# Substitutions in an antibody Fv directed at an ArsR-type protein

The target was a bacterial HTH arsR-type domain-containing protein.

Target sequence: MKKTASAFKAIGEPNRLKIVELLSSGEKCVCEIEAALDLPQNLVSHHLRVLREADLITVCCEAQWKHYSLNKKSINSLAKNLQNLTHKKCSNISPRKSCTL

Starting Fv, with each chain numbered sequentially: VH: DVQLQESGPSLVKPSQTLSLTCSVTGDPSIRDSVSWIRKFPGNRLEYMGYVNYRDKTFYNPSLKSRISITRDTSKNQYYLDLNSVTTEDTATYYCANSDFDYWGQGTLVTVSA VL: DIVLTQSPATLSVTPGNSVSLSCRASQSISDLLHWYQQKSHESPRLLIKYLTERVSGIPSRFSGSGSGTDFTLSINSVETEDFGMYFCQQLQTLPFTFGGGTKLEIK

Structure prediction before any mutation:
């Protein structure tokens, strides 16, 4: 529950969601990510750090360049967690409770 | 460590172009970007824009038709041009790095007839 | 543009007491907030970046907290060197706007 909430918090920010969307088409180097975003490079690095710490992206170093990919296992697990909430059936429907002030 | 310093005229006449230089020294990153910020009388700060190491820019829409930010990589210098100034452009002008942890000392520019 | 509203505009405090400075954003900015100190005739000094990350060399009596739209800079046991202006800045959406500032002064 706490790990799931942290992951949603990480992707629930517009810039970080854009990075995740960019990586949906495959692995990108850091310079491709920076070119796609309208932000200073250190702010891009901050967002990548938040996503990696939430286990939503992975990094691979090739020589002196960093390459980023979606962590598909982590993202699929989040999607399953949400879908499981919608599949739970109410076997007994309780009467609607009136709100008290 | 990174050091930034603004330079340029302290007095500019209305309708002229304000031109400032930010010189970056110390241990600058080749991937650095520079932002320009100004502080009006009365302590209001305004983010003006930036240029990055690939010459990509952002300009505050409030200034978009008047502002230009450029750089010279061989000199580690960044330039602010603000066209058609009025007395309302009187402010202290700062340059800062992309993390905003290094700022120049600021230069006061007065726009006066 | 995201508007940052700082309150109070002026805060008078006796050295040794603790204070809290407020910054409120017009929309959620997540944890993308910087805090600055600016003394007369000086450039802004970054104190806290990204809500809670104290910059190297900043005393531990400074701390940031909050989330979303409501943010606080806390100064425990204010010292005489702490008097001056304090600004917040959001870094979610360009232009990276600043708050109007809080003046911290001796009571």
């Amino acid at each position: 529950m706490k790990k799931t909430a942290s992951a949603f918090k990480a992707i629930g920010e517009p810039n970080r969601l854009k990075i995740v969307e960019l990586l949906s088409s495959g692995e990108k180097c850091v310079c491709e990510i920076e070119a796609a975003l309208d932000l200073p490079q250190n702010l891009v690095s901050h967002h990548l750090r938040v996503l990696r710490e939430a286990d939503l992206i992975t990094v691979c170093c090739e020589a002196q360049w960093k390459h980023y990919s979606l962590n598909k296992k982590s993202i699929n697990s989040l999607a399953k967690n949400l879908q499981n909430l919608t599949h739970k059936k109410c076997s007994n429907i309780s009467p609607r409770k009136s709100c008290t002030l | 460590d990174v050091q930034l310093q603004e330079s340029g005229p302290s007095l500019v006449k209305p309708s002229q172009t304000l031109s400032l230089t930010c010189s970056v020294t110390g241990d600058p990153s080749i991937r650095d970007s520079v932002s320009w910020i100004r502080k009006f009388p009365g302590n209001r700060l305004e983010y003006m824009g930036y240029v990055n190491y690939r010459d990509k820019t952002f300009y505050n829409p409030s200034l978009k038709s008047r502002i230009s930010i450029t750089r010279d990589t061989s000199k580690n210098q960044y330039y602010l041009d603000l066209n058609s100034v009025t007395t309302e452009d009187t402010a202290t002008y700062y340059c800062a790095n992309s993390d905003f942890d290094y700022w120049g000392q600021g230069t006061l520019v007065t726009v006066s007839a | 543009d995201i508007v940052l509203t700082q309150s109070p505009a002026t805060l008078s405090v006796t050295p040794g007491n603790s204070v809290s400075l407020s910054c409120r954003a017009s929309q959620s900015i997540s944890d993308l907030l910087h805090w600055y100190q600016q003394k007369s005739h000086e450039s802004p000094r970054l104190l806290i970046k990204y809500l809670t990350e104290r910059v190297s060399g900043i005393p531990s009596r400074f701390s940031g907290s909050g989330s979303g739209t409501d943010f606080t800079l806390s100064i425990n046991s204010v010292e005489t060197e702490d008097f001056g202006m304090y600004f917040c800045q959001q870094l979610q959406t360009l232009p990276f706007t600043f708050g109007g500032g809080t003046k911290l002064e001796i009571k």

Every structure and every effect on binding described here was computed, not measured.

## 1. Heavy S33F

Heavy Ser33, in CDR-H1, only grazed target Pro40 and Gln41. Predicted binding after S33F was about the same, and the starting design was retained. The ring settled against Pro40 and polar contacts formed elsewhere, but heavy Ser98 lost its hold on target Asn42, so gains and losses may have cancelled.

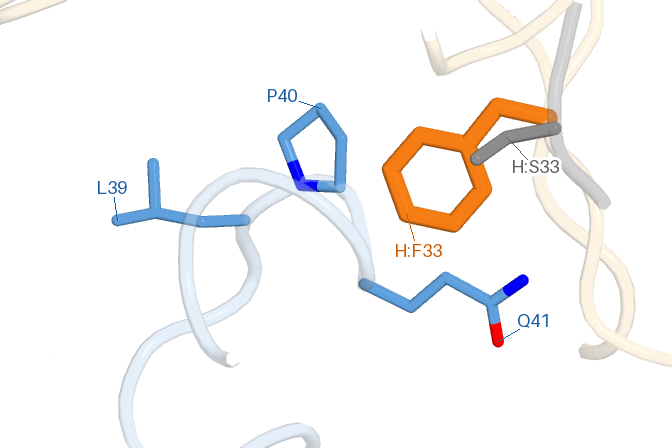
Heavy S33F, with the old side chain gray, the new one orange, and target Leu39, Pro40 and Gln41 blue. The close-ups each come from a single predicted structure, whose polar contacts are dashed; the description keeps to bonds found in a majority of the models.

## 2. Heavy S98K

Heavy Ser98, in CDR-H3, lay against target Asn42 and hydrogen-bonded to it. For the binder carrying S98K, modelled association was disfavored relative to the starting design, and serine stayed. The variant could not be placed reliably on the target, so a poor fit for the long, charged lysine was only a conjecture.

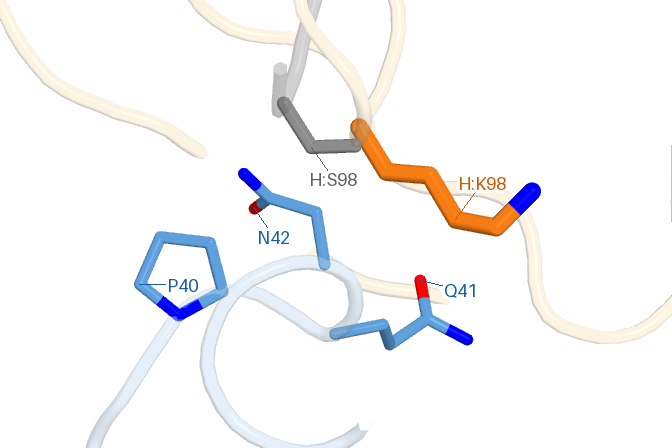
Heavy S98K with target Pro40, Gln41 and Asn42.

## 3. Heavy S98L

Leucine at the same position removed the hydroxyl of the serine that had bonded to target Asn42. With S98L, interaction with the target was predicted to be favored, and this became the best design so far. Leucine rested on target Gln41 and Asn42, while heavy Tyr53 gained packing against target Glu34. A medium-sized, uncharged side chain probably filled the site well enough to repay the lost hydrogen bond.

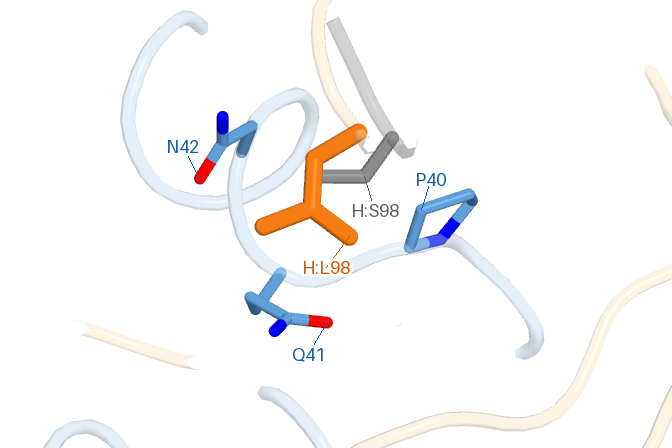
Heavy S98L with target Pro40, Gln41 and Asn42.

## 4. Light L94Y

Light Leu94, in CDR-L3, made marginal contact with target Asp38 and Leu39. Engineered into the best design so far, L94Y left computed binding about level and was not kept. Tyrosine lay against target Leu39 and Pro40, and light Ser30 gained a hydrogen bond to target Arg16. Why these additions brought no benefit was unclear.

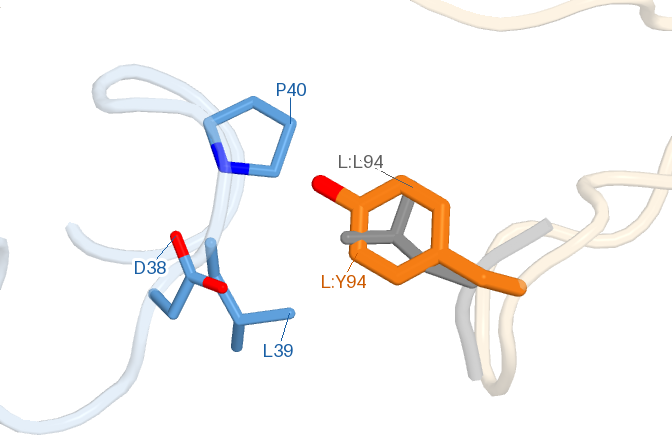
Light L94Y beside target Asp38, Leu39 and Pro40.

## 5. Heavy N52D and light Y50W

Heavy Asn52, in CDR-H2, brushed target Gln41, while light Tyr50, in CDR-L2, packed against target Leu43 and His46. As modelled, N52D with Y50W was essentially neutral for binding, and neither was adopted. The aspartate found no lasting partner, and light Gln92 lost its backbone hydrogen bond to target Asn15. Tryptophan covered the same residues as tyrosine, suggesting that this patch accepted either aromatic ring.

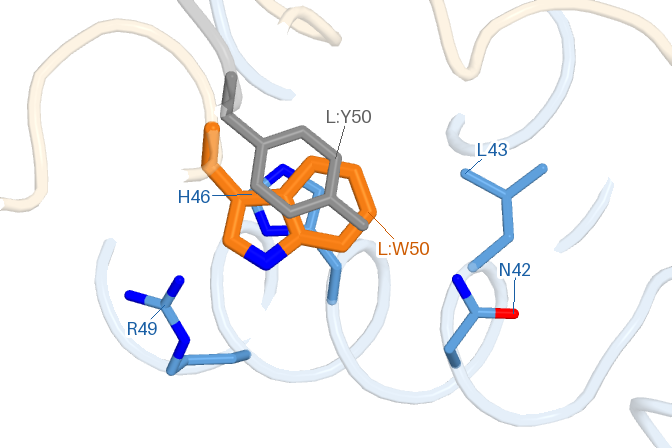
Light Y50W with target Asn42, Leu43, His46 and Arg49.

## 6. Heavy L98F and light Y50N

This variant enlarged heavy Leu98, which touched target Gln41 and Asn42, and shrank light Tyr50, which covered target Leu43 and His46. Predicted binding after the pair was much weaker, and both were discarded. Phenylalanine packed only against Asn42, asparagine scarcely reached target His46 and Arg49, and the salt bridge from light Glu53 to Arg49 disappeared. Loss of the light-chain ring was a plausible cause, although the bulkier phenylalanine may have contributed.

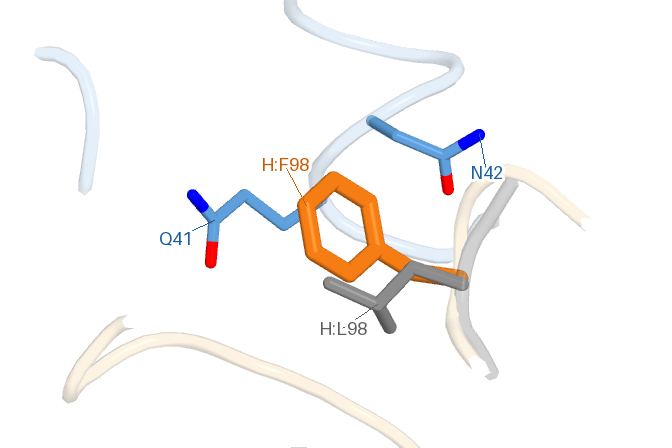
Heavy L98F beside target Gln41 and Asn42.

## 7. Heavy I30E and light D31E

Heavy Ile30, in CDR-H1, had no stable target contact, and light Asp31, in CDR-L1, just reached target Arg16 and His46. For the binder carrying both glutamates, predicted association was favored over the best design so far, and both were carried forward. Light Glu31 formed a salt bridge with Arg16 and a hydrogen bond to His46, whereas heavy Glu30 found no steady partner. One extra methylene probably brought the light-chain carboxylate into range, though neither substitution was tested alone.

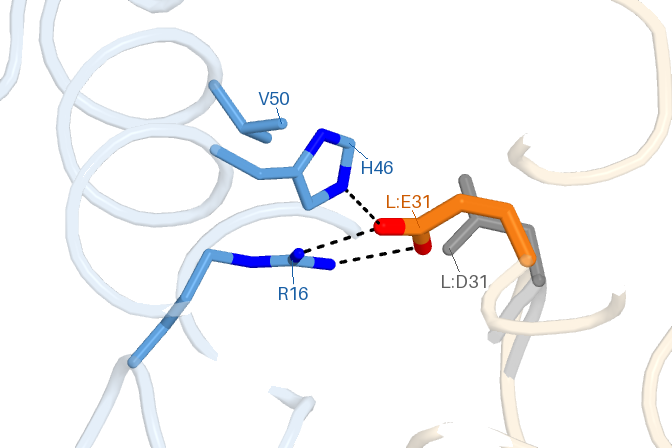
Light D31E with target Arg16, His46 and Val50.

## 8. Heavy Y50R and light Y50E

Charged residues replaced two rings: heavy Tyr50, in CDR-H2, which lay on target Pro40, and light Tyr50, on target Leu43 and His46. Introduced into the best design so far, the pair greatly loosened predicted binding and was dropped. No dependable model of the complex emerged. Charges may have been poor replacements for aromatic packing, but there were no contacts to confirm this.

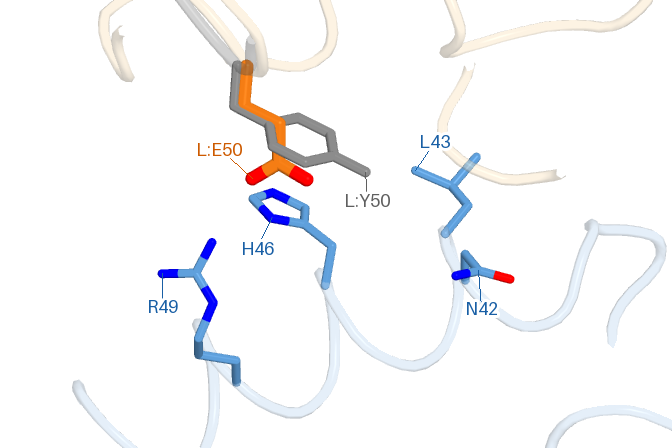
Light Y50E, laid onto the earlier design's pose, with target Asn42, Leu43, His46 and Arg49.

## 9. Light L94T

Light Leu94 now only skimmed target Asp38. Judged by the prediction, L94T made little difference to binding, and leucine remained. Threonine made the same faint contact. Since tyrosine had also been neutral, this position seemed to contribute little.

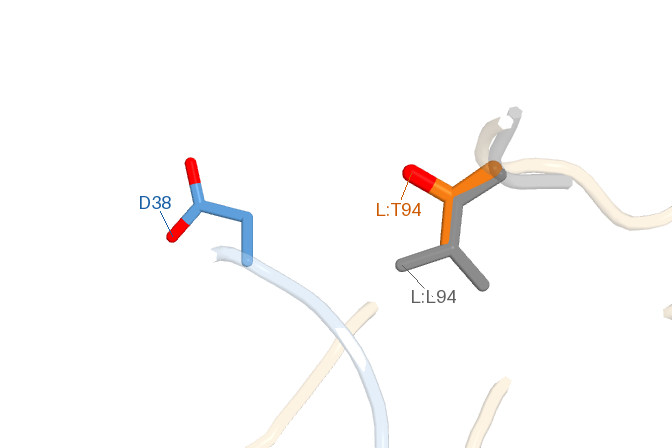
Light L94T beside target Asp38.

## 10. Heavy S33E

Heavy Ser33 was in slight contact with target Gln41. Binding after S33E was computed to be weaker, so serine was kept. Glutamate merely grazed target Pro40 and Gln41. Heavy Arg31 gained a hydrogen bond to Gln41, while heavy Lys56 lost one to the backbone of target Leu37. Because phenylalanine had been tolerated here, an unpaired charge was a likelier burden than size.

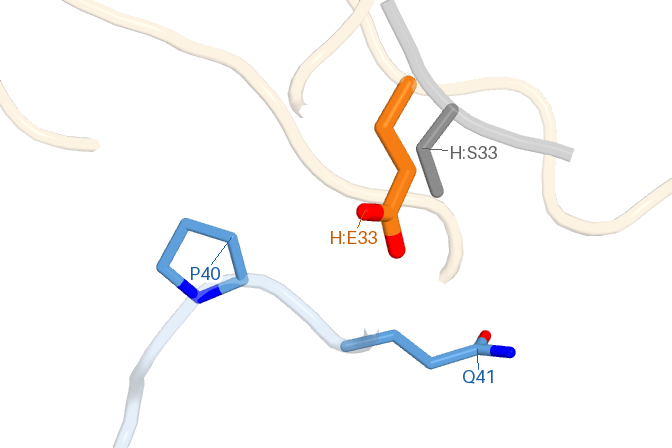
Heavy S33E beside target Pro40 and Gln41.

## 11. Heavy V34P, heavy L98N and light L51A

Heavy Leu98 by now packed against target Pro40 and Asn42, while heavy Val34 (CDR-H1) and light Leu51 (CDR-L2) had no persistent target contact. For the binder carrying all three substitutions, modelled association was favored, making it the best design so far.

Asparagine, uncharged and close to leucine in size, stayed against Asn42, and neither proline nor alanine engaged the target. Heavy Arg31 replaced heavy Tyr53 in packing against target Gln41. Proline may have reshaped CDR-H1, but the contacts did not clearly explain the gain or assign it to one substitution.

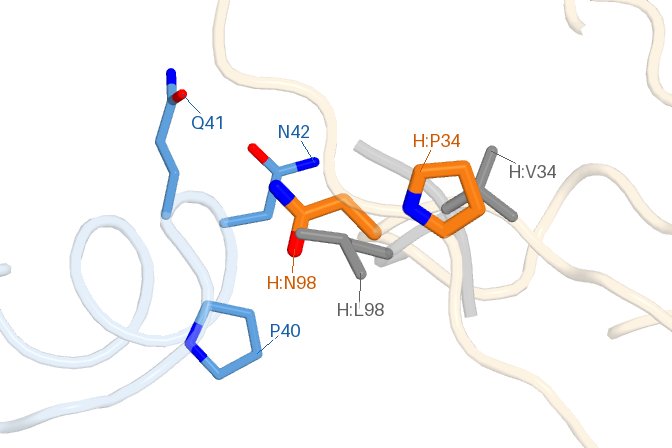
Heavy L98N and V34P with target Pro40, Gln41 and Asn42.

## 12. Heavy K56A and light Q92M

Heavy Lys56, in CDR-H2, lay against target Asp38 in a salt bridge. Light Gln92, in CDR-L3, hydrogen-bonded to target Glu13 and, through its own backbone, to target Asn15. With K56A and Q92M, interaction was predicted to be disfavored, and the variant was set aside. Alanine lost Asp38, while methionine kept the backbone bond but exchanged the Glu13 bond for packing against target Pro14. That nonpolar contact apparently could not offset the polar losses.

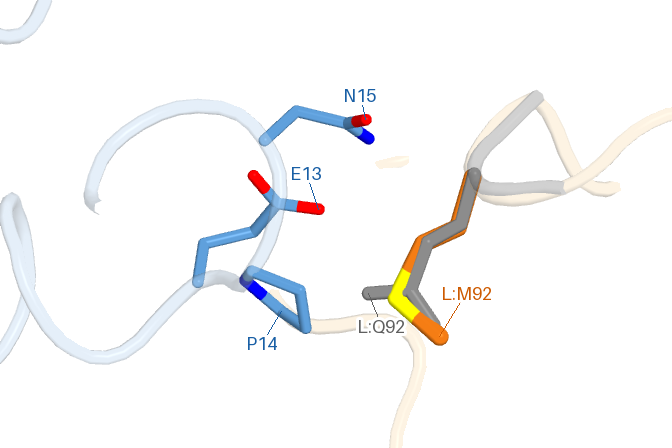
Light Q92M with target Glu13, Pro14 and Asn15.

## 13. Heavy R31Y, heavy P34V and light Q92K

Heavy Arg31, in CDR-H1, formed a salt bridge with target Glu34 and both packed against and hydrogen-bonded to target Gln41. Heavy Pro34 had no steady contact, and light Gln92 bonded to target Glu13 and Asn15. Built into the best design so far, the three substitutions sharply loosened modelled binding and were rejected. Neither tyrosine nor valine held the target, and lysine only brushed target Asn15 and Leu39. Losing polar contacts on both chains probably mattered, as removing the proline may have.

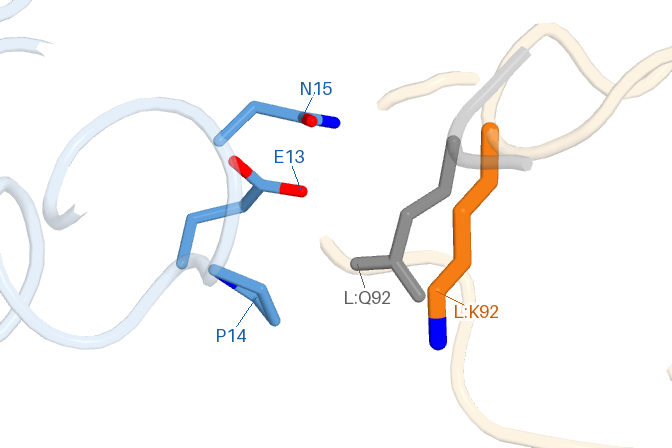
Light Q92K with target Glu13, Pro14 and Asn15.

## 14. Heavy R31K, heavy Y50V and light E31D

Three side chains were shortened: heavy Arg31 at target Glu34 and Gln41, heavy Tyr50 at target Pro40, and light Glu31 at target Arg16 and His46. By the prediction, this was a loss for binding, and none of the substitutions was kept. Lysine made only a backbone hydrogen bond to Gln41, valine still touched Pro40, and aspartate hardly reached its partners. The lost salt bridges probably outweighed new packing by heavy Tyr53 and Arg54.

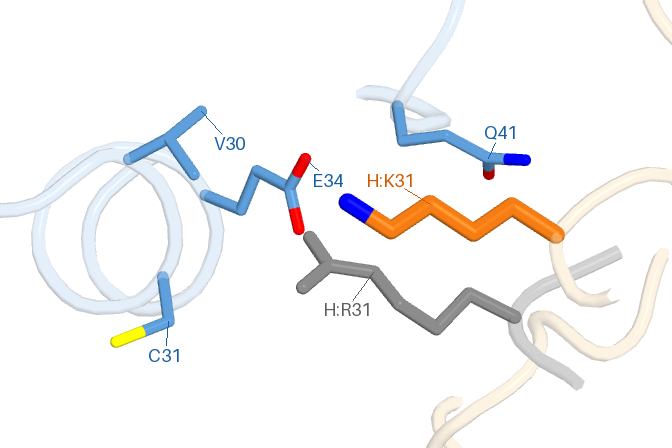
Heavy R31K with target Val30, Cys31, Glu34 and Gln41.

## 15. Heavy Y53F

Heavy Tyr53, in CDR-H2, hydrogen-bonded to target Glu34. Predicted binding after Y53F was stronger, and the substitution was adopted. Lacking the hydroxyl, the ring packed against Glu34 instead. Heavy Glu30 gained a hydrogen bond to target Asn42, and heavy Phe58 met target Asp38.

There were apparent costs: heavy Arg31 lost its salt bridge and packing, heavy Asn98 left Asn42, and heavy Asp32 approached the like-charged Glu34. The benefit may therefore have come from a broader resettling of the heavy-chain loops.

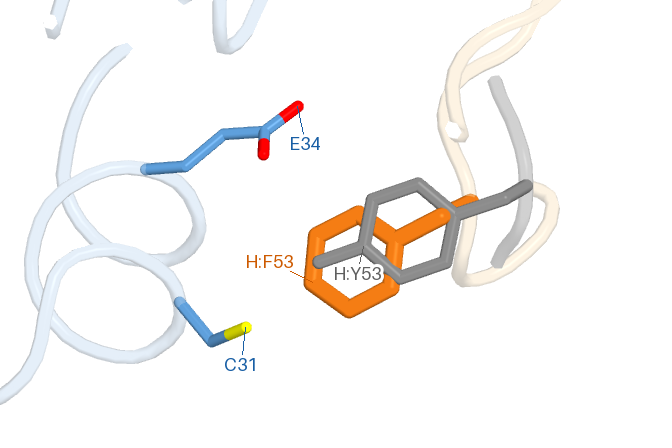
Heavy Y53F beside target Cys31 and Glu34.

## The resulting design

Variant 15 was the best overall, with predicted binding far stronger than at the start and a confidently modelled interface. It carried heavy I30E, V34P, Y53F and S98N, and light D31E and L51A.

Final sequence: VH: DVQLQESGPSLVKPSQTLSLTCSVTGDPSERDSPSWIRKFPGNRLEYMGYVNFRDKTFYNPSLKSRISITRDTSKNQYYLDLNSVTTEDTATYYCANNDFDYWGQGTLVTVSA VL: DIVLTQSPATLSVTPGNSVSLSCRASQSISELLHWYQQKSHESPRLLIKYATERVSGIPSRFSGSGSGTDFTLSINSVETEDFGMYFCQQLQTLPFTFGGGTKLEIK

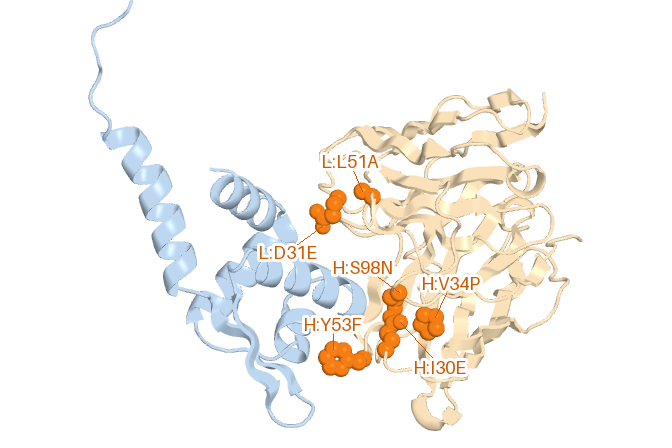
The final complex, with the target pale blue, the binder pale orange, and side chains that differ from the start as orange spheres.

## What the predictions favored

At the center, the predictions favored aromatic and aliphatic cover for target Pro40, Leu43 and His46, supplied by heavy Tyr50 and light Tyr50, Leu91 and Phe96. Heavy position 98, near target Pro40 and Asn42, did best in designs with a medium-sized, uncharged residue. Heavy position 53 preferred phenylalanine to tyrosine.

Around this center, the best design matched the target's polar groups: light Glu31 with target Arg16 and His46, light Glu53 with target Arg49, heavy Lys56 with target Asp38, and light Gln92 with target Glu13 and Asn15.

The predictions argued against lysine at heavy 98 and glutamate at heavy 33. On evidence from combined substitutions only, they also disfavored giving up the ring at light 50 or the polar contacts of heavy Lys56, light Glu31 and light Gln92. Extra aromatic bulk at heavy 33 or light 94 added contacts without improving predicted binding.